The target is a PilZ domain-containing protein from Alphaproteobacteria, and the sequence used here may be just one domain of it. The site is a patch of beta strands and neighboring loops with a mix of aromatic, aliphatic and polar residues. The binder is a 121-residue nanobody (VHH).

Target sequence: MTTSSVKKGAEKIQSIREGLSYMRAHKRRTVVWPATFYVANFEFSSTLYDISLSGIRIKLPLPLANGTEASVKIRNKVQLKARVVWHAGEFLGLQFIDDADEVRDALGDMATGLY

Starting nanobody: QVQLVESGGGLVQAGGSLRLSCAASGFTISNSVGYWYRQAPGKEREWVAAILLGLGSTRYADSVKGRFTISRDNAKNTVYLQMNSLKPEDTAVYYCNVAESGRSGGGGEYWGQGTQVTVSA

Every structure below is a computed model, and every gain, loss or tie is an estimate rather than a measurement. Numbering runs sequentially along each chain, not by an antibody scheme.

In the starting model, the nanobody's Val33 in CDR1 rests against the target's Phe44 and Leu62, while Tyr35 and framework Trp47 meet the target's Pro61. Leu52, Ser57 and Arg59 of CDR2 gather around the target's Pro63, and Ser101 of CDR3 lies along the strand from Phe42 to Phe44. Each mutant is built on, and compared with, the best design so far, which I'll call the working design.

The first mutant is S30L/S57V/S101Q, and the predicted verdict is strongly detrimental. In the working design, Ser30 only grazes the target's Phe42. Ser57 hydrogen bonds to the backbone of the target's Pro63, and Ser101 does the same with Glu43 while touching Phe42 and Phe44. The mutant cannot be placed on the target reliably, so there are no new contacts to inspect. Valine has no hydroxyl and glutamine reaches much farther than serine, so either could disturb a hydrogen bond, but the three substitutions can't be separated.

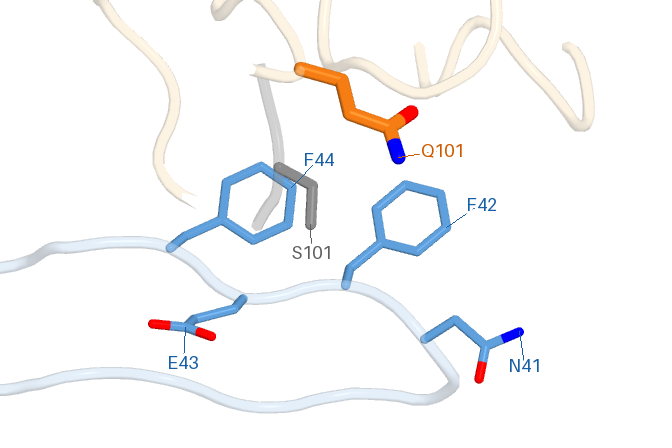
S101Q laid onto the earlier pose beside target Asn41, Phe42, Glu43 and Phe44, with the old side chain gray, the new one orange and the target's residues blue. The close-ups each come from a single predicted structure, whose polar contacts are dashed; the text counts only contacts that most of the models share.

Binding-wise, G105S is predicted to be impaired. Gly105 in CDR3 has no lasting contact with the target, yet with serine there the binding mode becomes uncertain. The contacts don't explain this. One possibility is that the loop needs the backbone freedom of glycine.

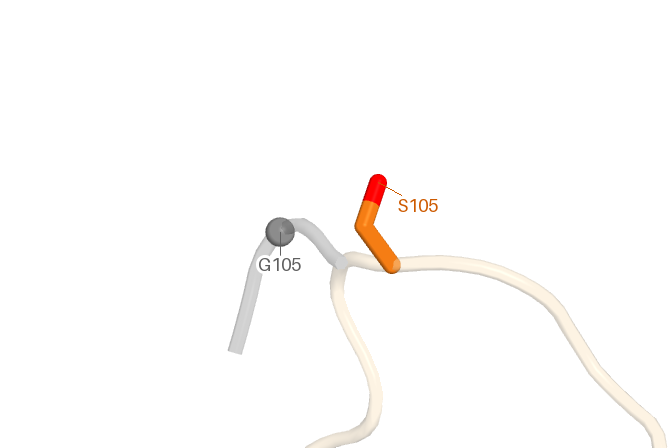
G105S laid onto the earlier pose, with no target residue close enough to be drawn.

With L52E, predicted engagement of the target wanes sharply. Leu52 in CDR2 sits against the target's Phe42 and Pro63, and no dependable pose emerges once it is glutamate. The likely reason is that a carboxylate between two nonpolar rings would give up its water and get no polar partner in return.

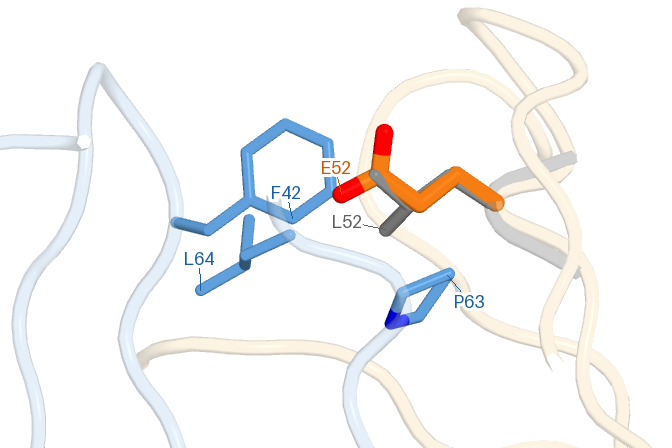
L52E laid onto the earlier pose next to target Phe42, Pro63 and Leu64.

Computed against the working design, S30R/A99L/G102L comes out heavily negative for binding. All three original residues make only glancing contact: Ser30 with the target's Phe42, and the CDR3 residues Ala99 and Gly102 with its Phe44 and Glu43, respectively. Each replacement adds considerable bulk, and arginine adds a charge. The modelled complex is too uncertain to show which of these matters.

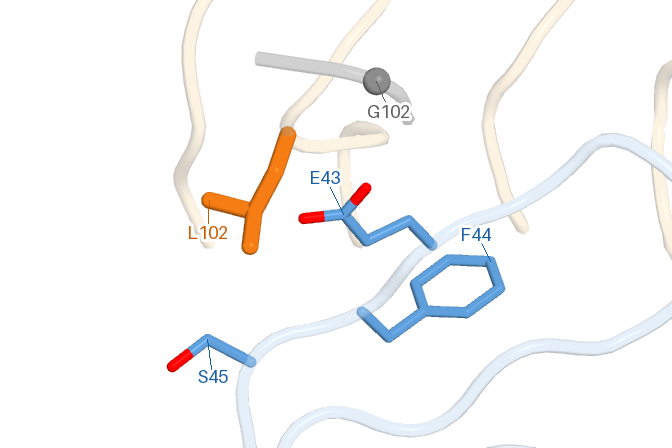
G102L with target Glu43, Phe44 and Ser45.

For R59M/A99L/G102L, predicted affinity goes up by a large margin, and this becomes the working design. Arg59 touched the target's Pro63 and His87. Met59 keeps both and also reaches Pro61 and Leu62, as suits a flexible, uncharged chain on a mostly nonpolar loop. Leu99 now makes solid contact with the target's Phe44, and Leu102 lies against Glu43, with a hydrogen bond between their backbones. Elsewhere in the nanobody, Tyr35 gains a hydrogen bond to the backbone of the target's Pro61 and Leu55 meets Phe42, while Ser101 loses its contact with that ring.

The same two leucines were in the previous mutant, so the difference lies in having R59M, omitting S30R, or both. No single substitution can take the credit.

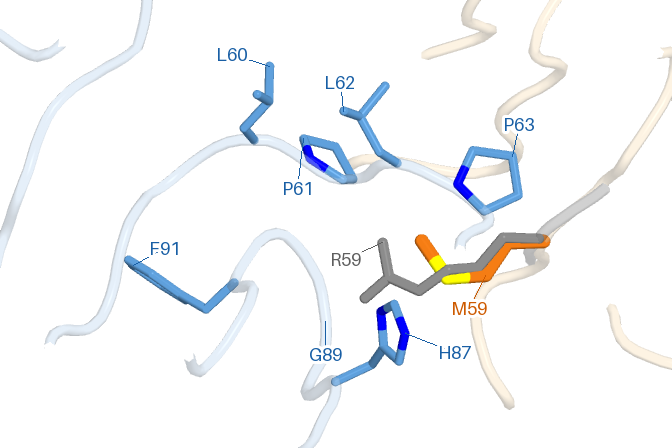
R59M among target Leu60, Pro61, Leu62, Pro63, His87, Gly89 and Phe91.

Swapped into the working design, S101N boosts predicted binding and is carried forward. Ser101 hydrogen bonded to the backbone of the target's Glu43. Asn101 keeps that bond, adds one to the backbone of Asn41 and touches Phe42, while the neighboring Leu102 picks up contact with the target's Phe44. A short amide that can both donate and accept hydrogen bonds appears well matched to this stretch of exposed backbone.

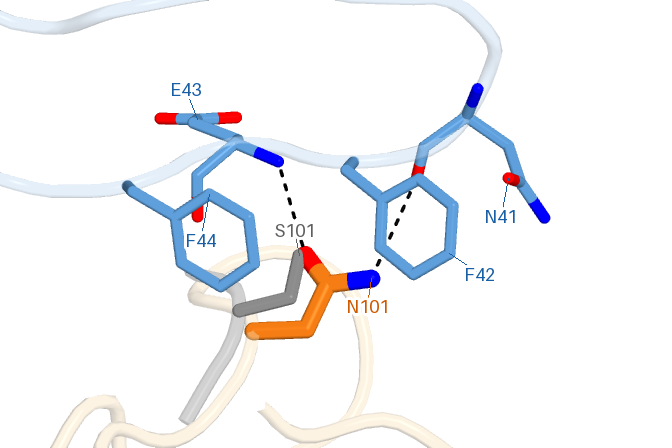
S101N alongside target Asn41, Phe42, Glu43 and Phe44.

The computed verdict on L55A is inconsequential, so leucine stays. By this stage Leu55 in CDR2 only brushes the target's Phe42, and alanine makes no persistent contact at all. That light touch seems to contribute little.

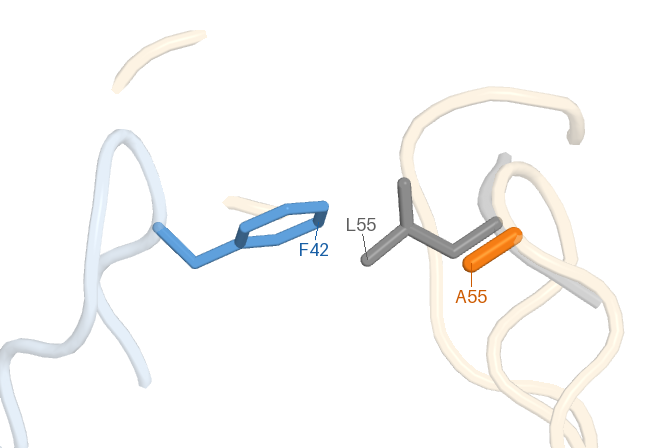
L55A near target Phe42.

In binding terms, N101V is predicted to be badly impaired. Valine touches the target's Phe42 and Phe44, but its side chain cannot hydrogen bond, and the bonds to the Asn41 and Glu43 backbone disappear. Other hydrogen bonds go too: those from the nanobody's Tyr35 to the Pro61 backbone, from framework Tyr37 to Glu90, and from the Leu102 backbone to Glu43. I infer that a polar residue at 101 helps seat the whole interface, and that extra nonpolar contact is poor compensation.

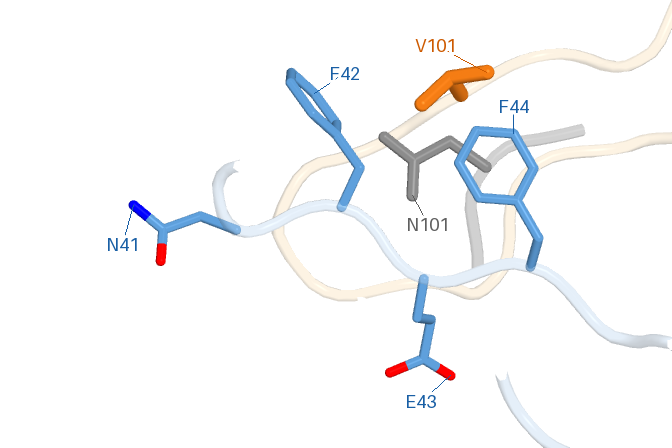
N101V alongside target Asn41, Phe42, Glu43 and Phe44.

Modelled engagement falls steeply with M59F/N101S/R103L. Met59 spans the target's Pro61 to Pro63 and His87, Asn101 bonds to the target backbone, and Arg103 in CDR3 lies against the target's Asn41 and Glu43. The mutant has no trustworthy pose. Going back to serine undoes an earlier gain, a rigid phenyl ring may not fit where methionine does, and leucine removes a positive charge beside a glutamate. Any of these could contribute.

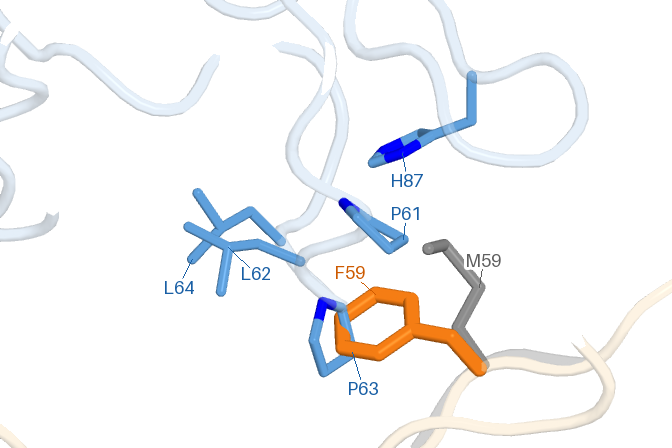
M59F laid onto the earlier pose by target Pro61, Leu62, Pro63, Leu64 and His87.

Compared with the working design, Y35K computes as about flat for binding, and tyrosine is retained. Tyr35 both leans on the target's Pro61 and hydrogen bonds to its backbone. Lysine loses the bond but keeps the contact, presumably through its methylene groups, and the nanobody's Ala50 comes against Pro61 too. So that hydrogen bond looks dispensable, at least while the proline stays covered.

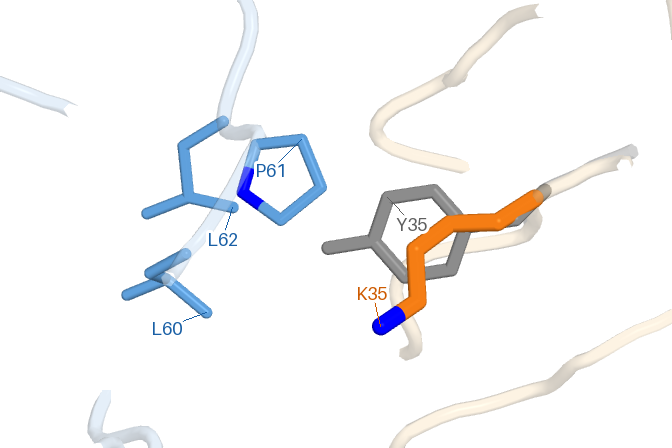
Y35K next to target Leu60, Pro61 and Leu62.

For Y35R, predicted affinity is far down. Arginine loses the tyrosine's hydrogen bond and merely skims the target's Leu60 and Pro61. Since lysine is tolerated, positive charge alone can't be the explanation. More likely, the broad, strongly hydrated guanidinium group fails to settle against the proline as the other two side chains do.

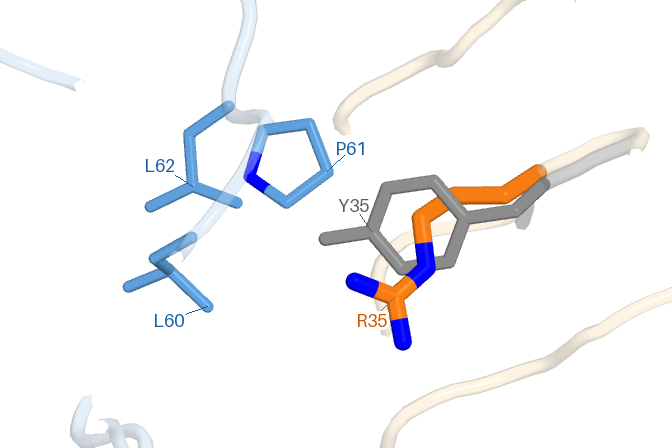
Y35R next to target Leu60, Pro61 and Leu62.

Putting L52R into the working design severely weakens predicted binding. Leu52 was resting on the target's Pro63, whereas arginine forms a hydrogen bond to the Asn41 backbone and a salt bridge with Glu43. Those sound attractive, but they belong to a different pose of the nanobody. Both charges have now fared poorly at 52, which suggests the original arrangement needs a nonpolar side chain there.

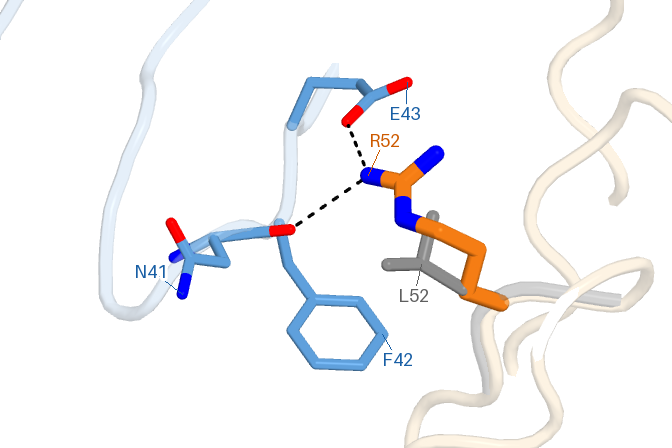
L52R with target Asn41, Phe42 and Glu43, the old binder laid onto the new pose.

The predicted verdict on Y35F/A50Y/T58L is very detrimental. Phenylalanine drops the hydroxyl that Tyr35 offers to the target's Pro61 backbone. In CDR2, Ala50 lightly touches the target's Pro61 and Pro63, and Thr58 grazes Pro63. No reliable complex is obtained. Given the lysine result, I would suspect crowding by a large ring at 50 before blaming the missing hydroxyl, but neither is tested alone.

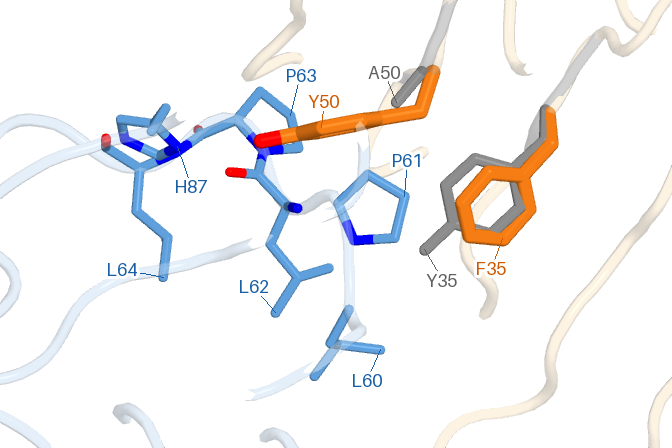
Y35F/A50Y laid onto the earlier pose near target Leu60 to Leu64 and His87.

Binding-wise, G54A is predicted to be improved, and it joins the working design. Gly54 in CDR2 had no stable contact with the target, while alanine's methyl group rests against Phe42. It probably adds a little buried nonpolar surface, and it may also stiffen the loop.

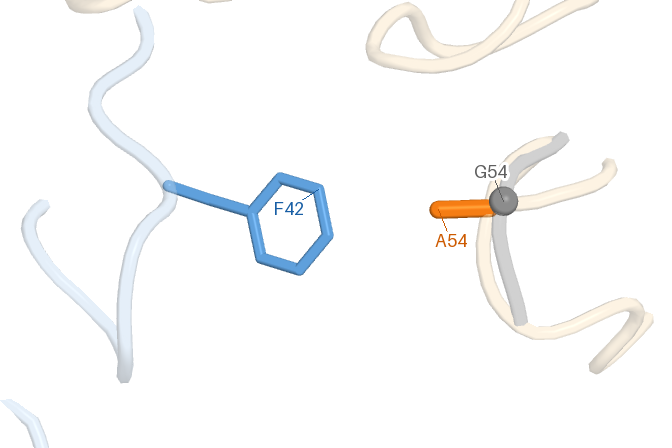
G54A beside target Phe42.

With Y35F/L52E/S57T, computed engagement drops a long way. Leu52 now contacts the target's Phe42, Phe44 and Pro63, while Tyr35 and Ser57 hydrogen bond to the backbone of its Pro61 and Pro63, respectively. The mutant's placement is unresolved. L52E was very damaging by itself in an earlier background and could account for this, so we learn little about the two more conservative substitutions.

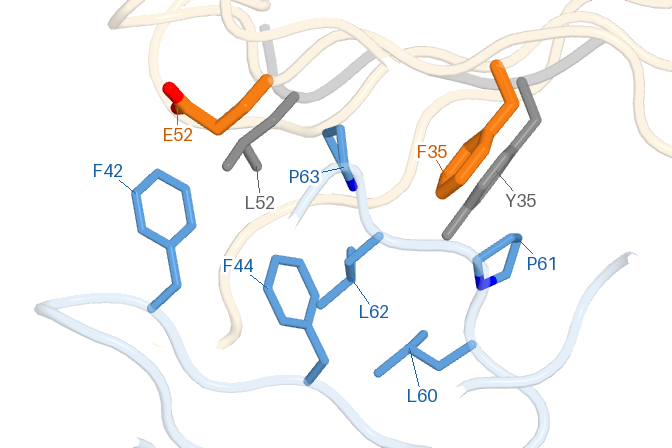
L52E and Y35F with target Phe42, Phe44 and Leu60 to Pro63.

Computed against the working design, Y35F/M59S/E100G is strongly negative for binding. Phe35 still sits on the target's Pro61 but lacks the hydrogen bond. Ser59 reaches only Pro63, giving up methionine's contacts with the target's Pro61, Leu62 and His87. In CDR3, Gly100 skims the target's Glu43 and Phe44 just as Glu100 did. Shortening residue 59 causes the most visible loss, though the missing hydroxyl or a floppier CDR3 could share the blame.

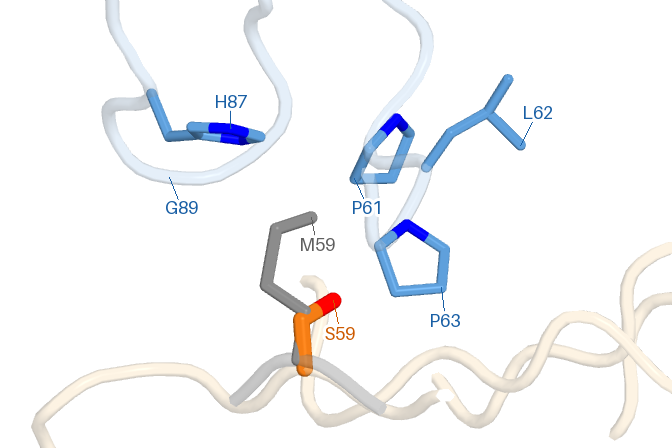
M59S with target Pro61, Leu62, Pro63, His87 and Gly89.

The best design overall is G54A/R59M/A99L/S101N/G102L. It is predicted to bind far better than the starting nanobody, and its interface is modelled with confidence.

Final nanobody: QVQLVESGGGLVQAGGSLRLSCAASGFTISNSVGYWYRQAPGKEREWVAAILLALGSTMYADSVKGRFTISRDNAKNTVYLQMNSLKPEDTAVYYCNVLENLRSGGGGEYWGQGTQVTVSA

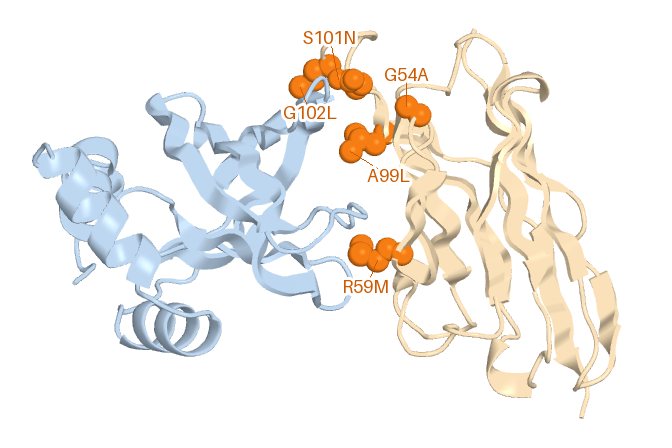
The whole final complex, with the target pale blue, the nanobody pale orange and the side chains that differ from the start shown as orange spheres.

For this target, the predictions favor nonpolar cover over Phe42, Phe44 and the Pro61 to Pro63 loop. On the nanobody, that means leucine at 52, a small methyl group at 54 and a side chain at 35 that stays against the target's proline, either tyrosine or lysine. Methionine at 59 and leucines at 99 and 102 are favored as a set. Val33 and Trp47 complete this surface, although neither is varied here.

The models also favor short polar side chains facing exposed target backbone, above all the nanobody's Asn101 against Asn41 and Glu43. Ser57 bonds to the target's Pro63 backbone, Tyr37 to its Glu90, and Arg103 forms a salt bridge with its Glu43, but their individual worth is not established. Position 55 can be trimmed with little predicted effect.

The substitutions to avoid, going by the predictions, are a charge at 52, arginine at 35, valine at 101 and serine at 105. Larger residues at 30 or 50, and serine or phenylalanine at 59, deserve caution too, though they appear only in combination with other substitutions.